Biochemist: A phenylalanine carried on a loop stands out at this site on our target, an NADP-dependent oxidoreductase domain-containing protein from Dothideomycetes.

The target sequence is: MVKLVAGLMGSSVATGSTKLSSTDQLRPFLSILHNHNITELDTARVYNSGKSEEDLGAIPEAKDDFTIATKAPGFSPGSLTIEGIIANCNASLAALKQDRIELYYFHGPDRQTPLEQSCRAIDQLHQEGKIKKFGLSNFNRAEVEEVHSTCAARGWLLPSVYQGGFNPLSRAAEEQLFPTLRKLNMSFYAFSPLGGGYFSKSTEELRVPPAGGRFDQMKHFKSMYVNDLSLELHDMLSSACAEEGVTLKAATLRYLAHHSALGSQDAIILGASSQGQMEENLEACEAGPLPGSVVAAFETLWARYKGHGYSEMYCV

The starting design, a 64-residue minibinder, is: MKLEYTVSSQKDPDSYLDFLYTLQYLVDKGELKGVLDEEQKQEIRDAVKELKEEGFDFEFDFGE

Here is the predicted structure of the unmutated complex.
Amino acid sequence: MVKLVAGLMGSSVATGSTKLSSTDQLRPFLSILHNHNITELDTARVYNSGKSEEDLGAIPEAKDDFTIATKAPGFSPGSLTIEGIIANCNASLAALKQDRIELYYFHGPDRQTPLEQSCRAIDQLHQEGKIKKFGLSNFNRAEVEEVHSTCAARGWLLPSVYQGGFNPLSRAAEEQLFPTLRKLNMSFYAFSPLGGGYFSKSTEELRVPPAGGRFDQMKHFKSMYVNDLSLELHDMLSSACAEEGVTLKAATLRYLAHHSALGSQDAIILGASSQGQMEENLEACEAGPLPGSVVAAFETLWARYKGHGYSEMYCV
Amino acid sequence: MKLEYTVSSQKDPDSYLDFLYTLQYLVDKGELKGVLDEEQKQEIRDAVKELKEEGFDFEFDFGE
Repeated sequence: MVKLVAGLMGSSVATGSTKLSSTDQLRPFLSILHNHNITELDTARVYNSGKSEEDLGAIPEAKDDFTIATKAPGFSPGSLTIEGIIANCNASLAALKQDRIELYYFHGPDRQTPLEQSCRAIDQLHQEGKIKKFGLSNFNRAEVEEVHSTCAARGWLLPSVYQGGFNPLSRAAEEQLFPTLRKLNMSFYAFSPLGGGYFSKSTEELRVPPAGGRFDQMKHFKSMYVNDLSLELHDMLSSACAEEGVTLKAATLRYLAHHSALGSQDAIILGASSQGQMEENLEACEAGPLPGSVVAAFETLWARYKGHGYSEMYCV
Repeated sequence: MKLEYTVSSQKDPDSYLDFLYTLQYLVDKGELKGVLDEEQKQEIRDAVKELKEEGFDFEFDFGE
């Protein structure tokens, strides 16, 4: 069964608005996670301008009951210099009020900084006891291979986790990345399990054009994955779920947890906007395998959608 | 300094929100002053408006 990790970005299109921006709101949320045997939290230096990490640091239960993963800011030139990584890791340790981060990611690539410099920073932090495991997010397959070979050649801490987008509407990583991760002994942690709202909304809700009148000029996020084919497939999938008395959202989470290419070494990053939504999502994953007819509907979804629309929406 | 991502390269609202958090962090540290042109700023404003219309409780401050 696939491991569940709690994501603390605080917002998701699938869940709408979220308010995990104070200790009063965060503490009960952590209690629900603990009661469901969740042991890992995922955050980042940049979330809520550093407040996500600060709020966790203000709650003793966060480090007492969980391991915490966080991320060095990436994407911008110079973000993954040795100085940048060390400064941001120290800022995260200070905010979290911890001496060691269990899992520390590069949040995204800095393609202007040589990877050897970035990887040297990771090994330095590891030798100092400040991080235990190293992960990558938003790196393509060639970059993952280069990071791993660089670290291996120098006897440095190897990356062991990749965090990327994965859901039944977008499974490209299954063929294009998972074989490499398996060869390199790396886990895949799936974010966006509900596909930007595709798996949490009704077919009728997906058909409604966005308000505001700039629909065709702005390429609204919804229009990127809503088309005639995806709506047809959504209706087919929703009907199969309804016939078995399972909501589409619950079926999607159960599919990923029990029937997908994610294995026992992998994880699903679960987010939620409220305590009630998180508990609902956890209970769905705990409900076990789906009926064969629902699994077949998910496989039909991918078989028909692969290579169409936004089936390649995530970095691989 | 050039950013690796734009609105058109972020094809999932969760990934774009992640990107906006990264940009806001850089603005807060004073690292984006003079980096964004008006077209890029307007693209960000439009994306934030769309996210708010979808129910996200998110604000972006250019630091100006």

Structural biologist: Every structure and binding effect here is a computed estimate that experiments would have to confirm. Each candidate is compared with the reference, meaning the best design so far.

Biochemist: Does the D28G candidate bind more tightly than the starting design?

Structural biologist: No, less tightly, by prediction. Asp28, in the binder's first helix, hydrogen-bonds to target Ser49. Glycine removes that side chain and tends to loosen helices. Either could matter, but the candidate cannot be placed reliably on the target.

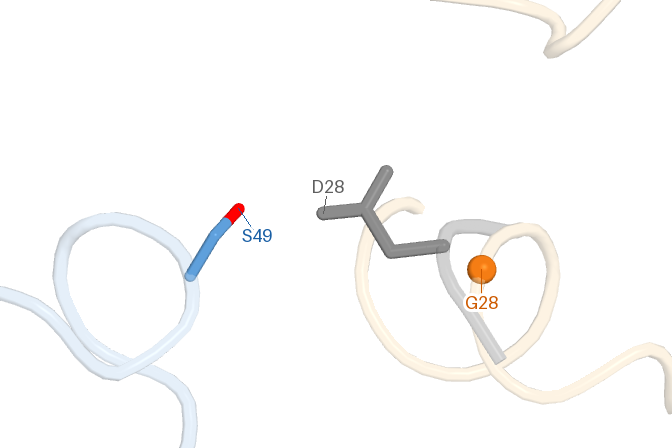
D28G, overlaid on the earlier pose beside target Ser49, with the old side chain gray, the new residue orange and target residues blue. The close-ups each come from a single predicted structure, whose polar contacts are dashed; some don't hold up in repeat predictions, and the text doesn't count them.

Biochemist: Does Y5F show enhanced affinity over the reference?

Structural biologist: No, predicted affinity is comparable, so the reference stays. The binder's loop residue Tyr5 rests against target Phe75, whereas phenylalanine only grazes Phe75 and Ser76. Binder Glu4 also loses its salt bridge to target Arg111, apparently at little cost.

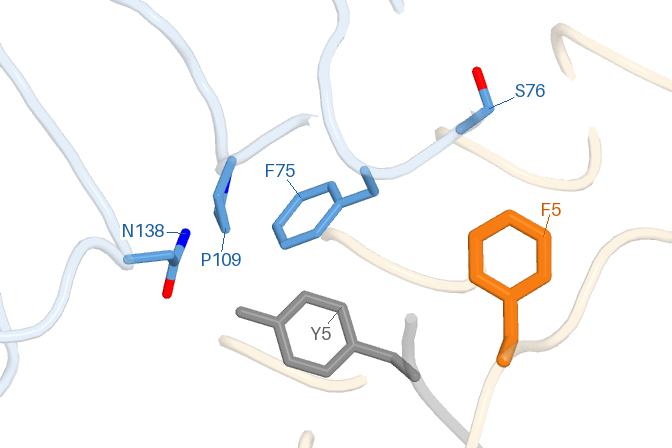
Y5F with target Phe75, Ser76, Pro109 and Asn138.

Biochemist: Is binding lost with D18N?

Structural biologist: Yes, predicted binding declines. Asp18, in the binder's first helix, hydrogen-bonds to target Tyr47 and His107. Asparagine is similar in size but neutral, which suggests the carboxylate matters, though there is no trustworthy pose to inspect.

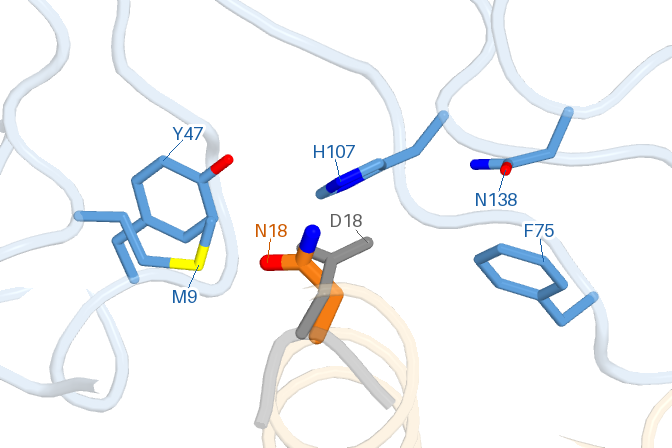
D18N with target Tyr47, His107 and nearby residues.

Biochemist: I'm tempted to drop Y25V. Would I miss a better binder?

Structural biologist: No, drop it; modelled binding declines. Binder Tyr25, on the first helix, lies against target Arg45, Val46 and Pro73 and hydrogen-bonds to Asn88. Valine lacks the hydroxyl and probably cannot span that patch, although this candidate's placement is uncertain.

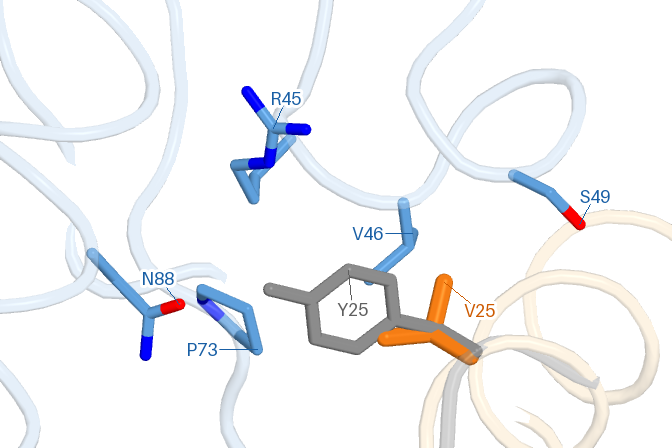
Y25V, overlaid on the earlier pose, with target Arg45, Val46, Pro73 and Asn88.

Biochemist: How should E4Q rank against the reference?

Structural biologist: Level with it in predicted binding, so it is not adopted. The binder's loop residue Glu4 touches target Phe75 and pairs with Arg111. Neutral glutamine keeps only the Phe75 contact, again suggesting that the salt bridge is dispensable.

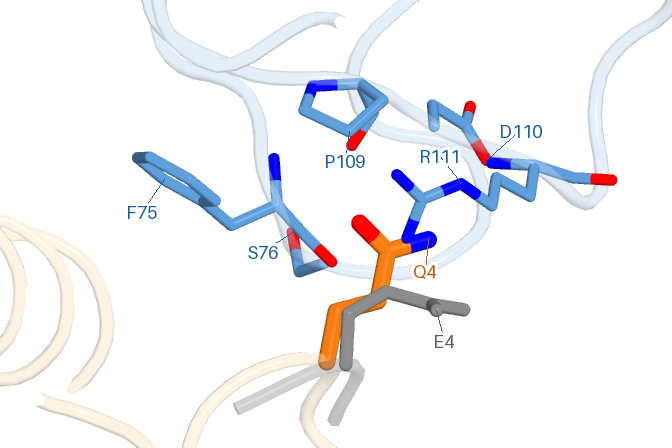
E4Q with target Phe75, Arg111 and their neighbours.

Biochemist: Does the F19Y candidate bind more tightly?

Structural biologist: Yes, it is predicted to bind far more tightly and becomes the reference. Phe19, in the binder's first helix, has no consistent target contact, while tyrosine settles against target Phe75. The pose shifts too: binder Tyr5 hydrogen-bonds to target Arg111 and binder Pro13 meets target Met224 and Tyr225, while hydrogen bonds from binder Asp12 and Asp18 to target Tyr314 and Tyr47 disappear. The added hydroxyl has no evident bonding partner, so the gain may reflect ring packing and the new pose together.

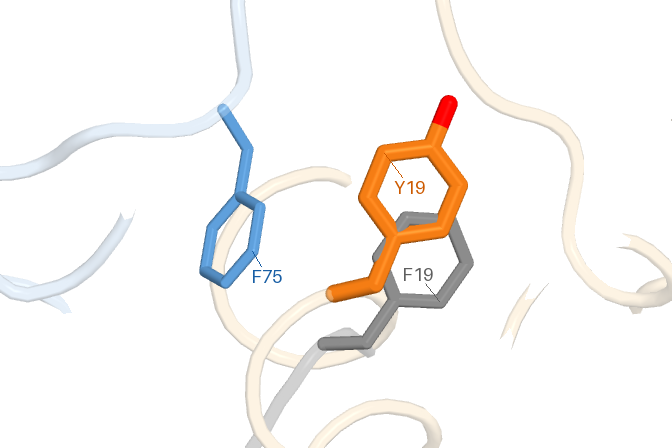
F19Y with target Phe75.

Biochemist: Does adding T22N enhance affinity?

Structural biologist: Yes, computed affinity is enhanced, and the reference now carries both substitutions. Thr22, in the binder's first helix, only brushes target Val46, Gly74 and Phe75. Asparagine fits against Val46 and Phe75 and hydrogen-bonds to the target's Gly74 backbone and His107. Its amide reaches farther and can both donate and accept, which probably suits those partners. Elsewhere some contacts go, but the backbone of binder Val7 gains a hydrogen bond to target His220.

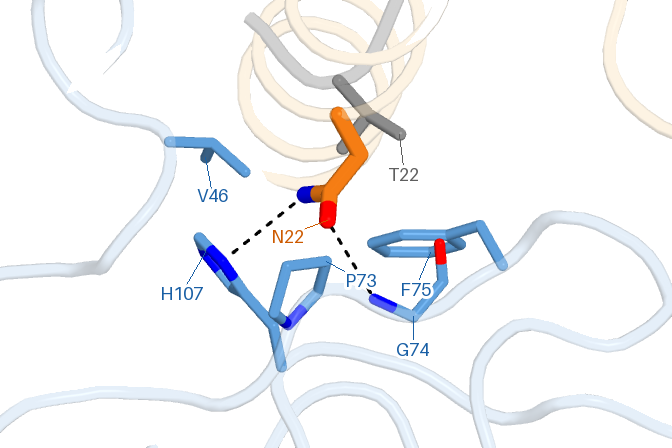
T22N with target Val46, Gly74, Phe75 and His107.

Biochemist: Is binding lost with L17F?

Structural biologist: Yes, predicted binding declines sharply. Leu17, in the binder's first helix, skims target Met9. Phenylalanine makes fuller contact, but the binder shifts, losing its Val7 hydrogen bond and Glu4 salt bridge. The ring may fit only by displacing the rest of the interface.

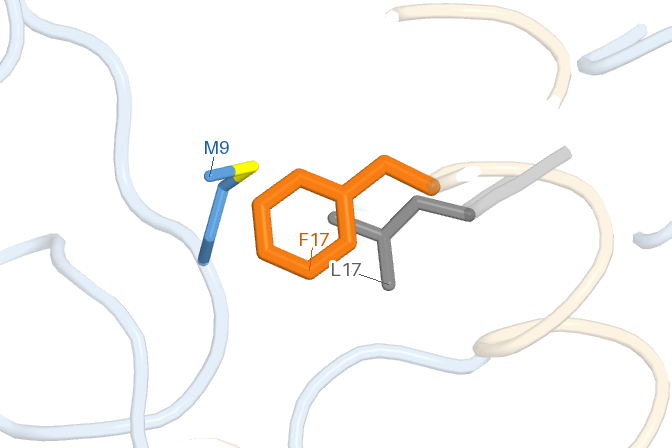
L17F with target Met9.

Biochemist: Would dropping D14E mean missing a better binder?

Structural biologist: No, drop it; binding is expected to weaken. Asp14, early in the binder's first helix, contacts target Phe191 and hydrogen-bonds to Ser192, Tyr225 and Tyr314. Glutamate keeps only Ser192 among these and touches target Met9. The charge is unchanged, so the extra length probably misplaces the carboxylate.

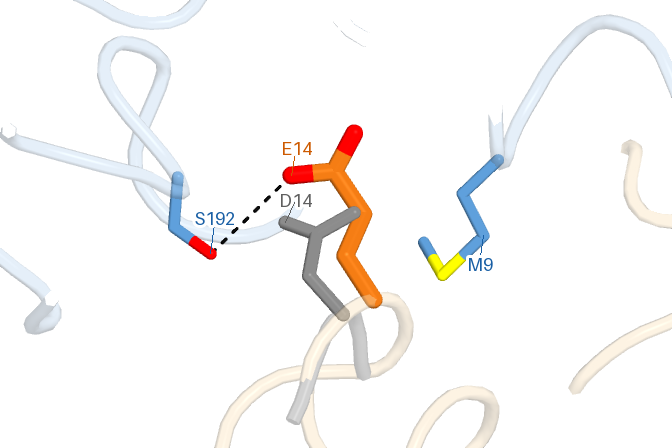
D14E with target Met9 and Ser192, the old binder overlaid on the new pose.

Biochemist: Where does S8V rank?

Structural biologist: Far below the reference in predicted binding. The binder's loop residue Ser8 has no lasting target contact, whereas valine reaches target Phe75 and Pro109. Other contacts appear too, but the binder's Val7 hydrogen bond and Glu4 salt bridge are lost. A branched side chain may reshape this loop unfavorably.

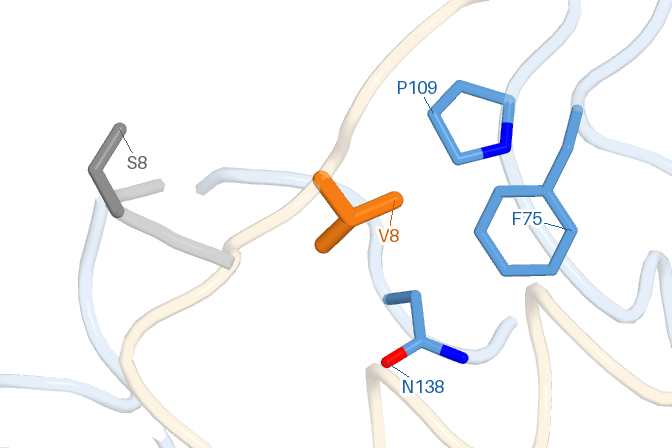
S8V with target Phe75, Pro109 and Asn138, the old binder overlaid on the new pose.

Biochemist: Does E50D bind more tightly than the reference?

Structural biologist: No, less tightly, as modelled. Glu50, in the binder's second helix, sits against target His220 and Phe221 and hydrogen-bonds to their backbone. Aspartate retains only the packing with His220, presumably because it is too short to reach those backbone groups.

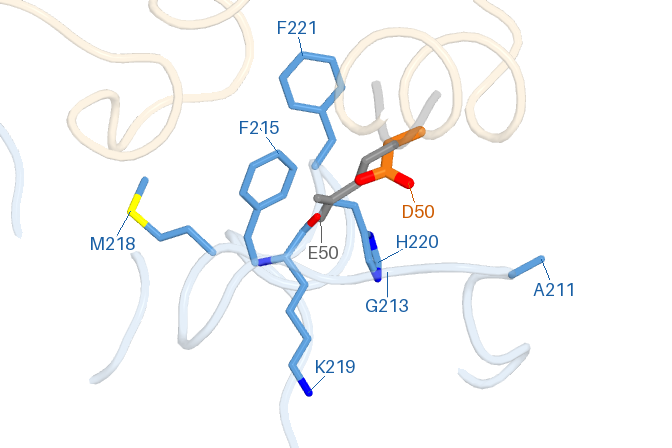
E50D with target His220, Phe221 and surrounding residues.

Biochemist: Does E4D show enhanced affinity?

Structural biologist: No, predicted affinity is diminished. Both acids form the salt bridge from this binder loop to target Arg111, so the local contact does not explain it. Changes elsewhere might: despite some gains, binder Val7 and Ser15 lose hydrogen bonds to target His220 and Asn138, respectively.

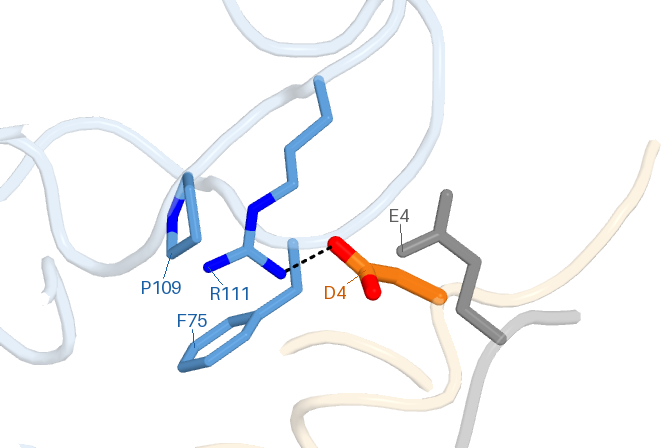
E4D with target Phe75, Pro109 and Arg111.

Biochemist: Does P13N cost any binding?

Structural biologist: Yes, computed binding falls steeply. Pro13, at the start of the binder's first helix, nestles against target Phe221 and Tyr225; asparagine keeps only Phe221. Proline's nonpolar ring probably suits those aromatics, and its rigidity may help position the helix.

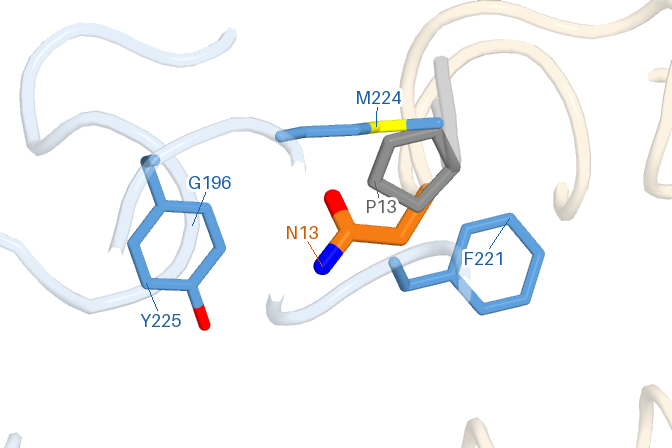
P13N with target Gly196, Phe221, Met224 and Tyr225.

Biochemist: I'm inclined to leave out D18E. Would I miss an improvement?

Structural biologist: No, predicted binding declines. In the reference, binder Asp18 contacts target Phe75 and hydrogen-bonds to His107 and Asn138. Glutamate trades the Asn138 bond for one to target Tyr47 and adds packing with Met9 and Tyr47, while binder Ser15 also loses its bond to Asn138. Together with D18N, this suggests that both length and charge matter here.

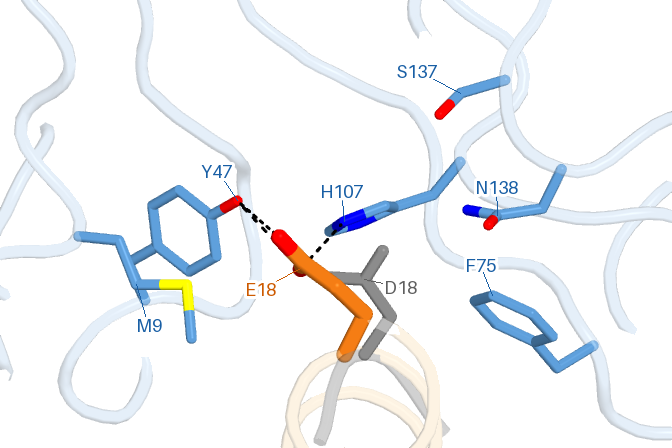
D18E with target Met9, Tyr47, Phe75, His107 and Asn138.

Biochemist: How should E53D be ranked?

Structural biologist: Level with the reference, by prediction, so it is not carried forward. Glu53, in the binder's second helix, has no regular partner on the target, and aspartate scarcely reaches target Ala211. The position seems peripheral.

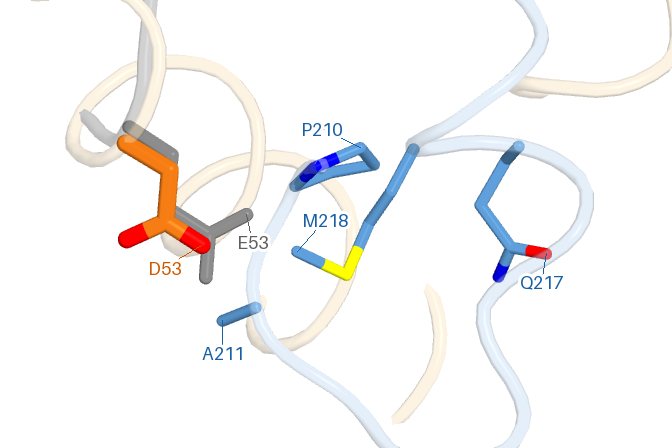
E53D with target Pro210, Ala211, Gln217 and Met218.

Biochemist: Does the Q10F candidate bind more tightly?

Structural biologist: Yes, predicted binding is tighter, making it the reference. The binder's loop residue Gln10 only grazes target His220 and Met224. Phenylalanine lies against target Phe75 and Val316, and its backbone hydrogen-bonds to His220. Covering those nonpolar groups plausibly helps, despite possible costs: binder Asp18 loses target Phe75 and Asn138, and binder Glu4 swaps its salt bridge for a hydrogen bond to target Gln112, near the like-charged Asp110.

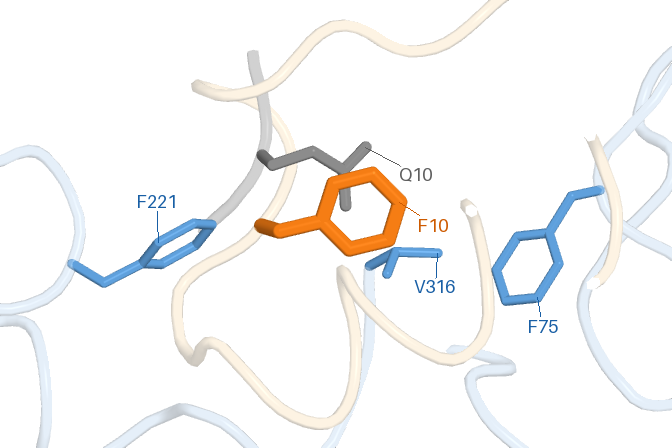
Q10F with target Phe75, Phe221 and Val316.

Biochemist: Does F10Y enhance affinity over that reference?

Structural biologist: No, modelled affinity is diminished. Tyrosine keeps the backbone bond to target His220 but loses the packing with Phe75 and Val316. Its hydroxyl may be hard to accommodate in that nonpolar spot.

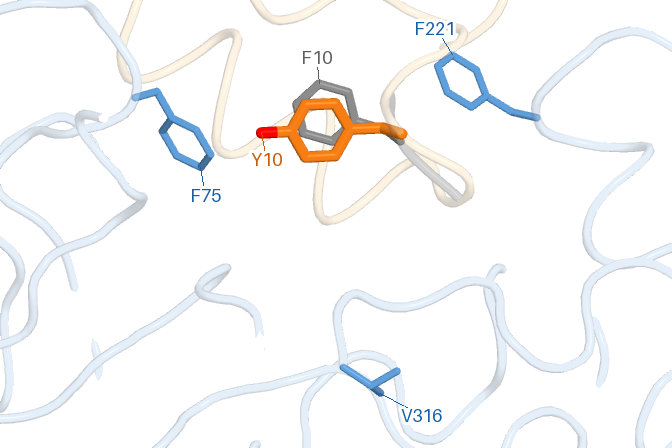
F10Y with target Phe75, Phe221 and Val316.

Biochemist: Which design comes out best overall?

Structural biologist: The one carrying F19Y, T22N and Q10F. It is predicted to bind far better than the start, with a confidently modelled interface.

Its sequence is: MKLEYTVSSFKDPDSYLDYLYNLQYLVDKGELKGVLDEEQKQEIRDAVKELKEEGFDFEFDFGE

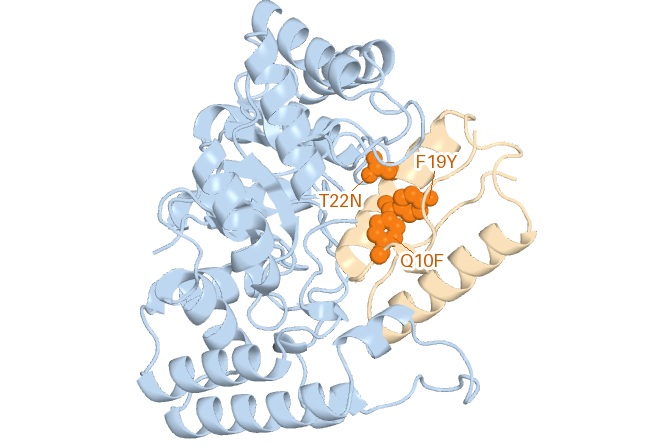
The final complex, with the target pale blue, the binder pale orange and the side chains changed by Q10F, F19Y and T22N as orange spheres.

Biochemist: So what does this target want from a binder?

Structural biologist: The predictions favor aromatic rings around the target's loop phenylalanine, Phe75, chosen by position: tyrosine at binder 19 but phenylalanine at 10. Along the binder's first helix, they favor short polar side chains, with Asp14 bonding to target Ser192, Asp18 and Asn22 to target His107, and Asp28 to target Ser49. Binder Tyr25 supplies a broad ring for the patch around target Val46. Near target Phe221, they favor the binder's rigid Pro13 and its Glu50, which is long enough to reach the target backbone.

They disfavor changing the length of the acids at binder positions 14, 18 and 50, shortening the one at 4, or neutralizing the one at 18. Valine at 8, asparagine at 13 and phenylalanine at 17 carry the largest predicted penalties, while E4Q, Y5F and E53D make little difference. A new contact seems to help only when the rest of the interface can accommodate it.